The target was the YfcL protein from Marinomonas, or possibly one domain of it: MTLNFSERADQLTDQLRIIEHESHDSDELFYCAYILGLLGLHSSVEGDGSLTFDQYFYNELQATISAENLTEEDRAAINTLWKKVTT

The starting binder was an antibody Fv, made up of a VH and a VL chain: VH: EVQLVQSGAEVKKPGASVKVSCKASGYLFIVYYMHWVRQAPGQGLEWIGYIYPHKDEITYRRKFQGRVTMTADTSTSTVYMELSSLRSEDTAVYYCARGLFSHRSGSLGYWGQGTLVTVSS VL: DVQVTQSPSSLSASVGDRVTITCRSSQSLLDSDGINHLSWYLHKPGKAPQLLIYEASTLQSGVPDRFSGSGSGTDFTLTISSLQPEDFATYYCQQDINGILTFGQGTKVEIK

A model of the two together, with the target as the first chain:
């Protein structure tokens, strides 16, 4: 059973805050903050039933990353963290 | 494209305060350090401090501690720097600047256009 | 605070000359990950400063390759291999080793 958007966003936020709290790696802390910040911006979105939250948010994450001039290393690491928390 | 747009020039009397704004666009505002740097006439660059909006983490250079306040408004992607108890030596161009790296304060890759603050009696 | 000091304070050079500017830090800028916390900037009157070099030797995107940085620890050098008319400016080094930023006093480069 797929969680609704708000429930899934809360679950992912909780997982990322745990990772952020336990981390001693400044790059990992940035990647956590990046996804957490974007989750906060999309926390009130409701789906129309065509996508899961994970699919919706992944598209938003890629759009945000593409619009920024991030290094390829940072882009890859953010996506790796997203994959870690969604699987 | 990263853009930092600052508020316009200010003329102030000694003892007053000034609040300069810096509106950011083109990146995820809350996850980067925003710095303030000034240059007085005939002088070099002087770092004032930074704010990290994600955690409202703020550091001021010791010289400015007690006279400077930095705030961020995430809803408008705007950082503010307020400098109080102004003196003539505070006359300078004030810049906001974003760090190149989100977790390392330091290399200032993107700069606002500058705001001239003139303090005259 | 960590201090950085530039030399010379000013210089005059002709178009095409090789120019070197040095920056010396009061303590090592090399962190435990092997990164030197030293940046170089160009600043012209009426314009915002421009980042040229970060991490001592890495060229910022969009900066011409006539600019290069070298050094590690406490001694650093900015080199302009062939000075151009647009390189007339004041150059600053800047350290960030402990999260507190300090700039050198600047080096004014004047075209003869």
């Amino acid at each position: 059973m797929t969680l609704n958007f708000s429930e899934r966003a809360d679950q992912l936020t909780d997982q990322l805050r745990i990772i952020e709290h336990e981390s001693h790696d400044s790059d990992e802390l940035f990647y956590c903050a990046y996804i957490l910040g974007l989750l906060g911006l999309h926390s009130s979105v409701e789906g129309d039933g065509s996508l899961t939250f994970d699919q919706y948010f992944y598209n938003e994450l890629q759009a945000t990353i593409s619009a920024e001039n991030l290094t390829e290393e940072d882009r890859a690491a953010i996506n790796t963290l997203w994959k870690k928390v969604t699987t | 494209e990263v853009q930092l747009v600052q508020s316009g020039a200010e003329v102030k009397k000694p003892g007053a305060s000034v609040k300069v704004s810096c509106k950011a666009s083109g990146y995820l505002f809350i996850v980067y350090y925003m710095h303030w740097v000034r240059q007085a006439p005939g002088q070099g660059l002087e770092w004032i401090g930074y704010i990290y909006p994600h955690k409202d983490e703020i550091t001021y250079r010791r010289k400015f501690q007690g006279r400077v306040t930095m705030t961020a408004d995430t809803s408008t992607s705007t950082v503010y720097m307020e400098l109080s108890s102004l003196r003539s030596e505070d006359t300078a161009v004030y810049y906001c600047a974003r760090g190149l790296f989100s977790h390392r304060s330091g290399s200032l890759g993107y700069w606002g256009q500058g705001t001239l603050v003139t303090v005259s009696s | 605070d960590v201090q950085v000091t530039q030399s010379p304070s000013s210089l005059s050079a002709s178009v095409g000359d090789r120019v070197t500017i040095t920056c010396r830090s009061s303590q090592s800028l090399l962190d435990s990950d092997g990164i030197n916390h030293l940046s170089w900037y160009l600043h012209k009157p009426g314009k915002a400063p421009q980042l040229l070099i970060y991490e001592a030797s890495t060229l910022q995107s969009g900066v011409p390759d006539r600019f290069s940085g070298s050094g590690s620890g406490t001694d650093f050098t900015l080199t302009i291999s062939s000075l151009q008319p647009e390189d007339f400016a004041t150059y600053y080094c800047q350290q960030d080793i402990n999260g507190i930023l300090t700039f050198g006093q600047g080096t004014k480069v004047e075209i003869k």

The site on the target was mostly helical. It offered a nonpolar surface formed by F30, A33, Y34, L36, G37, L38 and L41, along with the acidic side chains of E20, D27 and D74. Loops contributed L70, T71 and more negative charge from D25 and E68. Residues are numbered sequentially along each chain shown, so antibody positions do not follow a standard antibody numbering scheme.

All the structures and binding effects described here were computed by a structure prediction model, and none was measured at the bench. Each variant was built on the best design so far, called the incumbent, and compared with it. The first incumbent was the starting Fv, which the model could not place reliably on the target.

VH Y52D, in CDR-H2, ranked worse than the starting design. The replacement exchanged a large aromatic ring for a short, negatively charged side chain. An added carboxylate could be unwelcome near an acidic target, but neither design had a dependable binding mode, so no particular contact could be blamed.

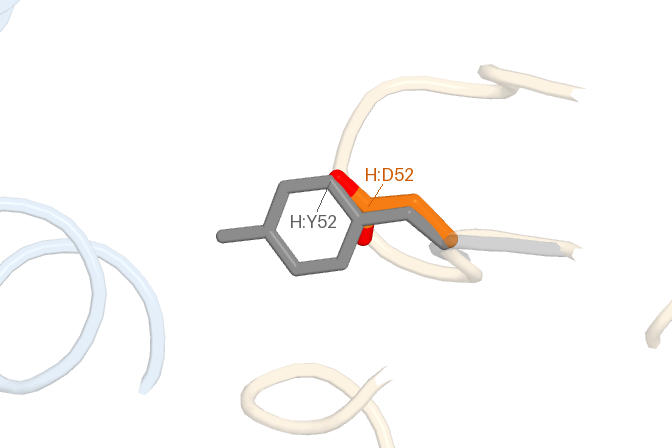
VH Y52D is shown with the old binder laid onto the new pose, the old side chain gray and the new one orange; target residues, blue in the close-ups, are too distant to be drawn here. In every panel, a dashed line is a polar contact in that particular model; the text goes by what most predictions agree on, which may be fewer bonds.

VH H54I, in the same loop, was predicted to impair binding. Isoleucine is nonpolar and branches close to the backbone, and it lacks the hydrogen-bonding ability of histidine. The placement of the Fv was uncertain with either residue, which left open which property mattered.

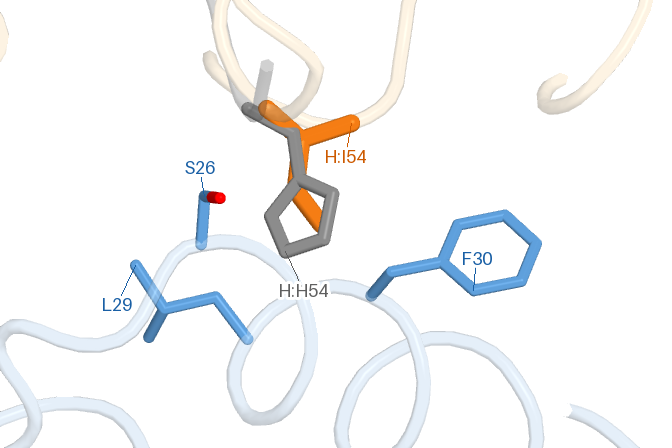
VH H54I is shown near target S26, L29 and F30, with the old binder superimposed on the new pose.

With VH V31L, in CDR-H1, predicted binding was weaker. The side chain remained nonpolar while gaining a carbon and branching farther from the backbone. Even such a conservative replacement alters shape, although the modelled complexes were too unreliable to reveal a misfit.

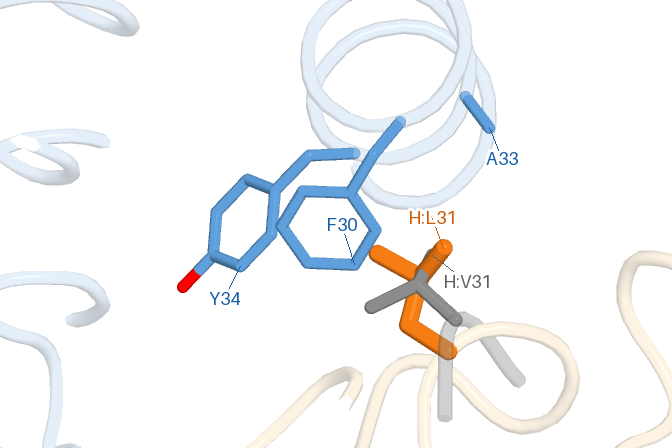
VH V31L is shown with target F30, A33 and Y34.

VH R98Y, at the base of CDR-H3, was expected to reduce affinity. It removed a positive charge from a binder facing an acidic protein, and arginine at this position often helps support the loop. Either loss might have contributed, but there was no trustworthy pose against which to check these ideas.

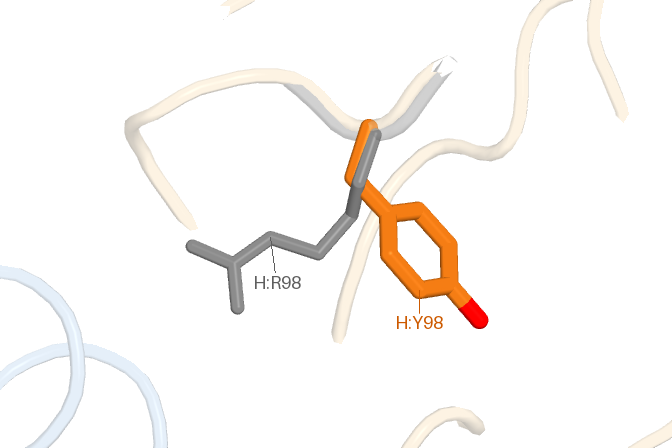
VH R98Y is shown with the old binder laid onto the new pose and no target residue near enough to draw.

VH Y52L ranked worse as well. Leucine kept some hydrophobic bulk in CDR-H2 while giving up the ring and its hydroxyl. Since both an acidic and an aliphatic replacement had fallen short of tyrosine, the ring may have been useful, though the unsettled docking did not show how.

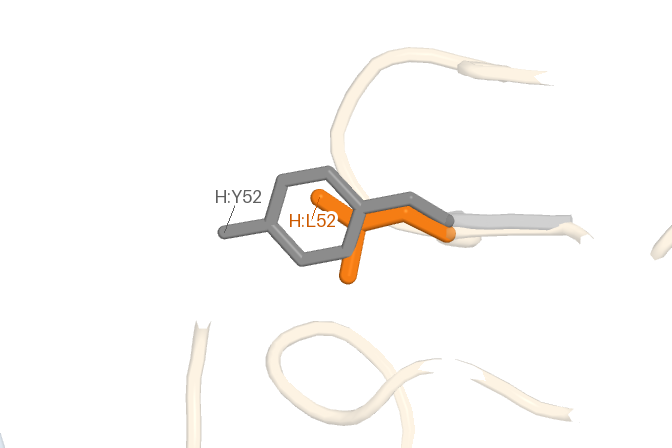
VH Y52L is shown with the old binder overlaid on the new pose, and no target residue lies within drawing range.

VH H103W, in CDR-H3, was predicted to diminish binding. Tryptophan offers a broad surface for packing, which helps only where a matching surface can receive it. The Fv still had no well-defined position on the target, so contacts could not account for the result.

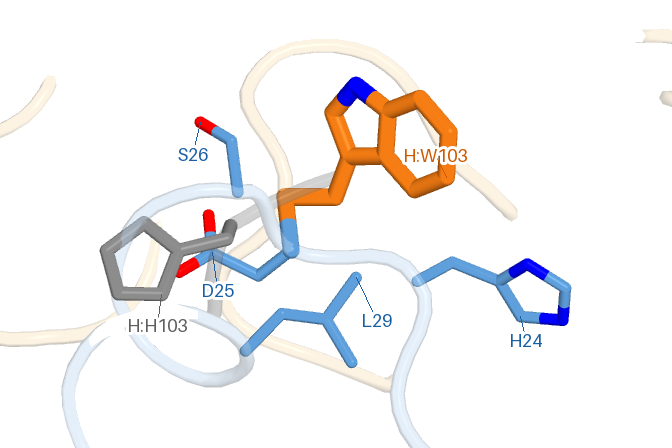
VH H103W is shown beside target H24, D25, S26 and L29, with the old binder laid onto the new pose.

For VH S102W, one position earlier in that loop, predicted binding was also weaker. A small polar residue gave way to the largest side chain available. Crowding was a plausible cause, but it remained a guess because the binding mode was unresolved both before and after.

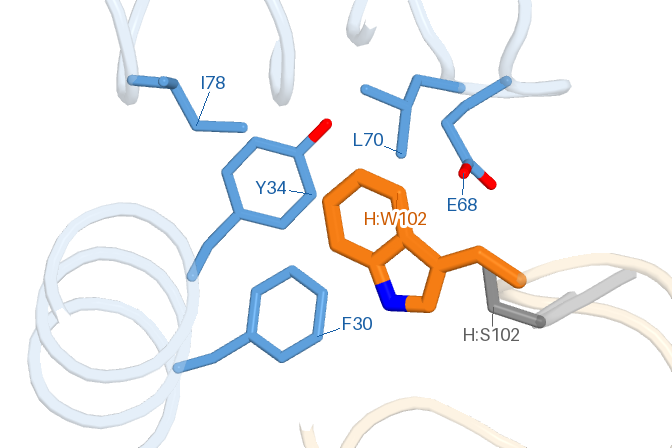
VH S102W is shown among target F30, Y34, E68, L70 and I78, with the old binder superimposed on the new pose.

VH S102G ranked far better and became the incumbent. The model now placed the Fv with confidence, yet VH G102 itself only grazed target F30, so its own contact hardly explained the gain. Glycine has no side chain and allows backbone angles that other residues disfavor. Together with the tryptophan result, this suggested that CDR-H3 needed room or conformational freedom here to settle against the target.

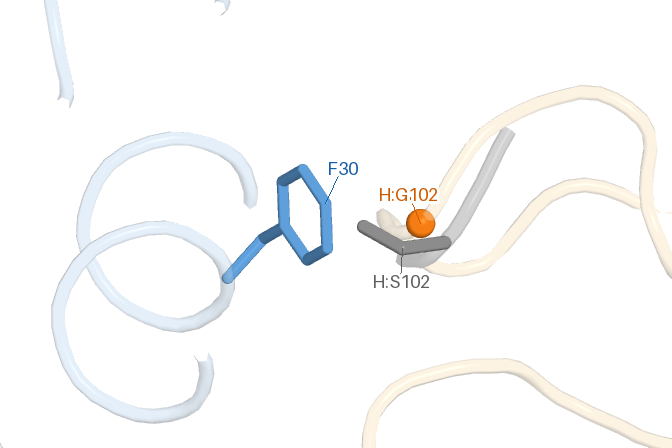
VH S102G is shown next to target F30.

VL D33K, made in CDR-L1 of the design carrying VH S102G, was expected to enhance affinity. The aspartate had made no consistent contact with the target, whereas the lysine formed salt bridges with target D25 and D27. Reversing the charge probably turned repulsion from this acidic patch into attraction. Elsewhere, VH H103 began to pack against target D27 and to hydrogen-bond with target D74, so some of the benefit may have been indirect. The replacement was carried forward.

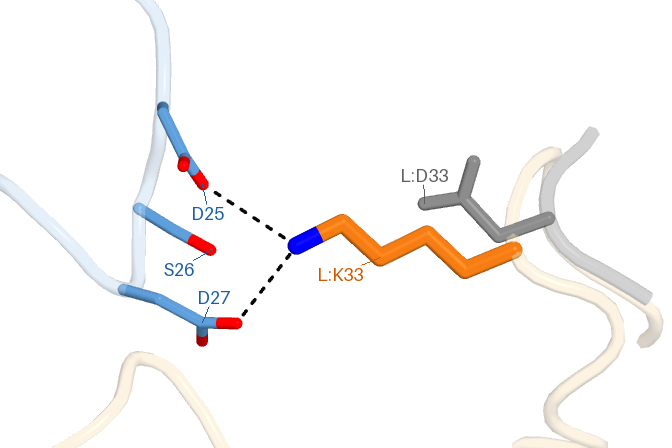
VL D33K is shown with target D25, S26 and D27.

With VH H54V, predicted binding was far weaker than for the incumbent. The CDR-H2 histidine had hydrogen-bonded to target E20 and rested against target A33 and L36. Valine merely brushed target A33 and G37, and VH H103 also lost its packing with target D27 and its hydrogen bond to target D74. A short, branched side chain apparently could not reach far enough along the helix. Because polar and nonpolar contacts disappeared together, this variant alone could not tell which mattered more.

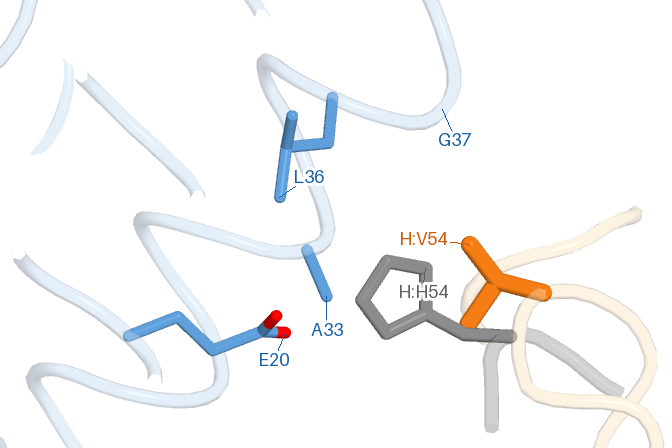
VH H54V is shown with target E20, A33, L36 and G37.

VH F101P, in CDR-H3, was predicted to boost binding greatly, and it joined VH S102G and VL D33K in the incumbent. Despite its size, the phenylalanine had made only glancing contact with target T71, while the compact proline packed against target F30. Neighboring contacts shifted too. VH H103 gave up its packing on target F30 and its hydrogen bond to target D74, but gained a backbone hydrogen bond with target D27. VH R104 formed a salt bridge with target D74. Proline restricts the backbone, so it may have held the loop in a shape that suited both the aromatic ring and the nearby acids.

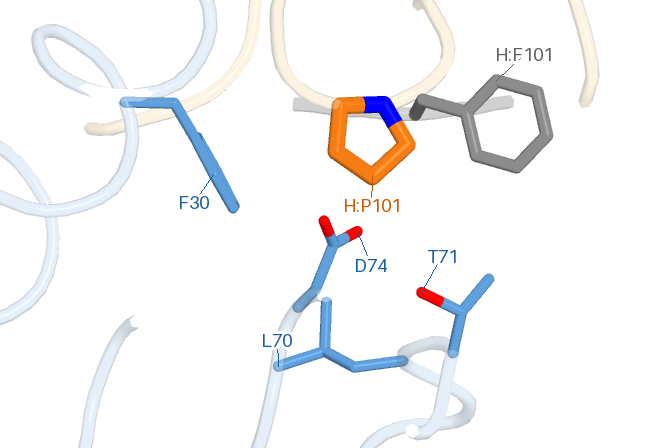
VH F101P is shown with target F30, L70, T71 and D74.

VH I30W, in CDR-H1, ranked worse than this new incumbent. Isoleucine and tryptophan both lay against target G37, so the larger ring found no new partner. Meanwhile, VH L28 lost its packing against target L38. The added bulk probably disturbed the seating of the loop, illustrating how a replacement can keep its own contact at a neighbor's expense.

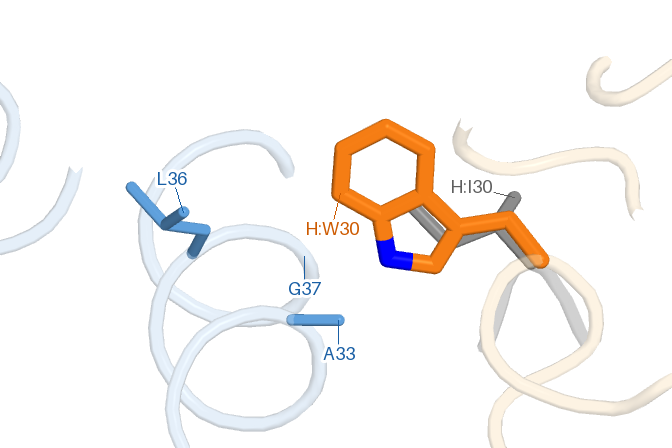
VH I30W is shown against target A33, L36 and G37.

VH Y32S, also in CDR-H1, was expected to reduce affinity sharply. The tyrosine had packed against target F30 and E68 and hydrogen-bonded to that glutamate, whereas serine kept no stable contact. VH V31 also came away from target F30, and the backbone hydrogen bond between VH H103 and target D27 was lost. A new salt bridge from VH R98 to target E68 and new packing of VH P101 on target L70 did not compensate. Retaining a hydroxyl seemed of little use without the ring that gave it reach and filled the space beside target F30.

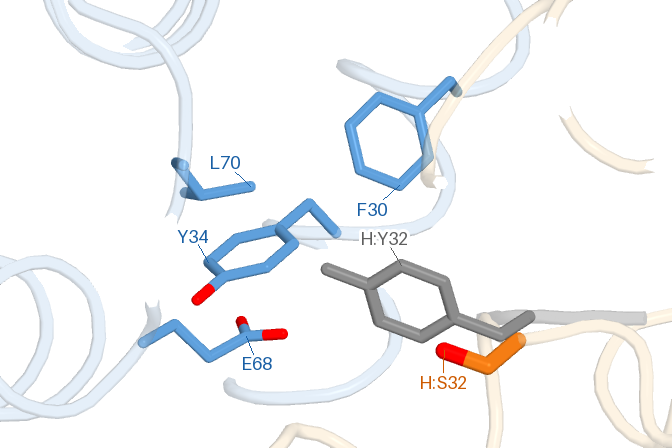
VH Y32S is shown with target F30, Y34, E68 and L70.

VH H54M left predicted binding about the same, and the incumbent kept its histidine. Methionine preserved the packing against target A33 and L36 without the hydrogen bond to target E20. This suggested that the large penalty for valine had come mainly from lost packing. Isoleucine, which also branches near the backbone, fitted that reading, although it had been tried in a design whose pose was uncertain.

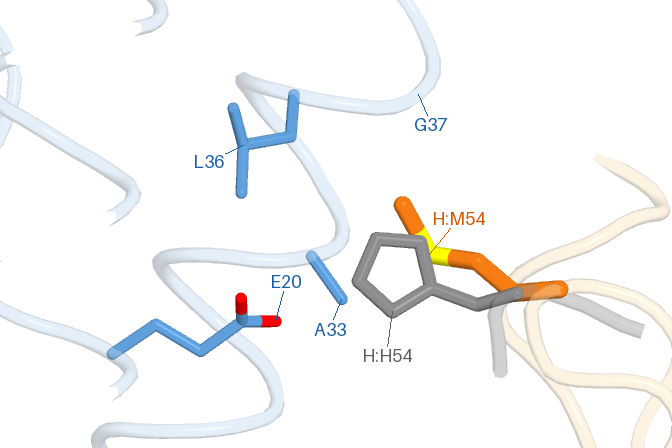
VH H54M is shown alongside target E20, A33, L36 and G37.

VH H103A ranked about level with the incumbent and was not adopted. Alanine retained the backbone hydrogen bond with target D27, but lost the packing and side-chain hydrogen bond that histidine had made there. VH R104 gained a salt bridge to the same aspartate, which may have offset the loss. The histidine ring thus appeared dispensable, though the earlier tryptophan variant cautioned against assuming that any side chain would do.

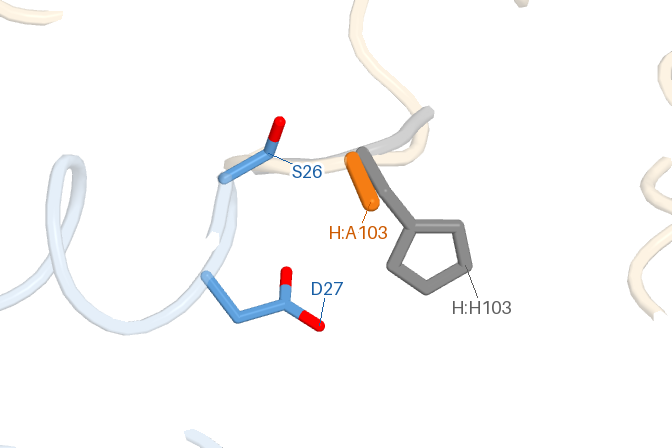
VH H103A is shown with target S26 and D27.

The best design overall combined VH F101P/S102G with VL D33K. It ranked far better than the start and had a confidently predicted interface. Its sequence was: VH: EVQLVQSGAEVKKPGASVKVSCKASGYLFIVYYMHWVRQAPGQGLEWIGYIYPHKDEITYRRKFQGRVTMTADTSTSTVYMELSSLRSEDTAVYYCARGLPGHRSGSLGYWGQGTLVTVSS VL: DVQVTQSPSSLSASVGDRVTITCRSSQSLLDSKGINHLSWYLHKPGKAPQLLIYEASTLQSGVPDRFSGSGSGTDFTLTISSLQPEDFATYYCQQDINGILTFGQGTKVEIK

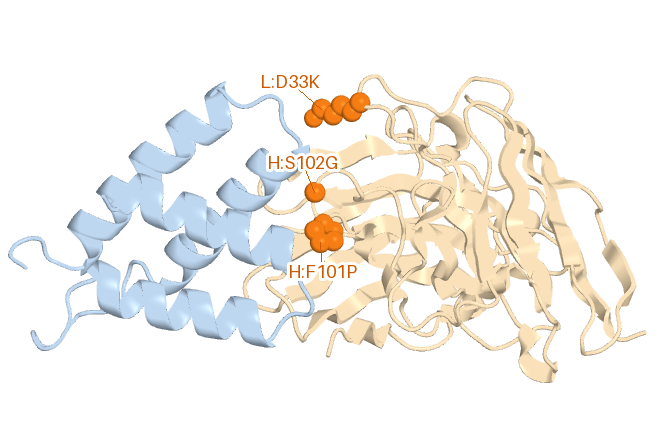
The whole final complex is shown with the target pale blue, the binder pale orange and the side chains that differ from the start as orange spheres.

Taken together, the predictions favored a binder that fitted closely against the nonpolar helical face running from target F30 to L38. CDR-H1 covered much of it, with VH L28 on target Y34 and L38, VH I30 on target G37, and VH V31 on target F30, A33 and Y34. Tyrosine was strongly preferred to serine at VH 32, where it spanned target F30 and E68, and VH Y27 and a backbone hydrogen bond from VH L28 also engaged that glutamate. VH 54 called for a side chain able to reach target A33 and L36, as histidine and methionine did.

In CDR-H3, the predictions favored proline at VH 101 and glycine at VH 102 beside target F30, while either histidine or alanine served at VH 103. Positive charge suited the acidic parts of the site, with VL K33 paired to target D25 and VH R104 to target D74 in the final model. The choices to avoid were aspartate at VL 33, tryptophan at VH 30 or 102, a short side chain at VH 32, and branching near the backbone at VH 54. On less certain structural grounds, the predictions also favored leaving VH V31, Y52 and R98 in place and keeping tryptophan out of VH 103.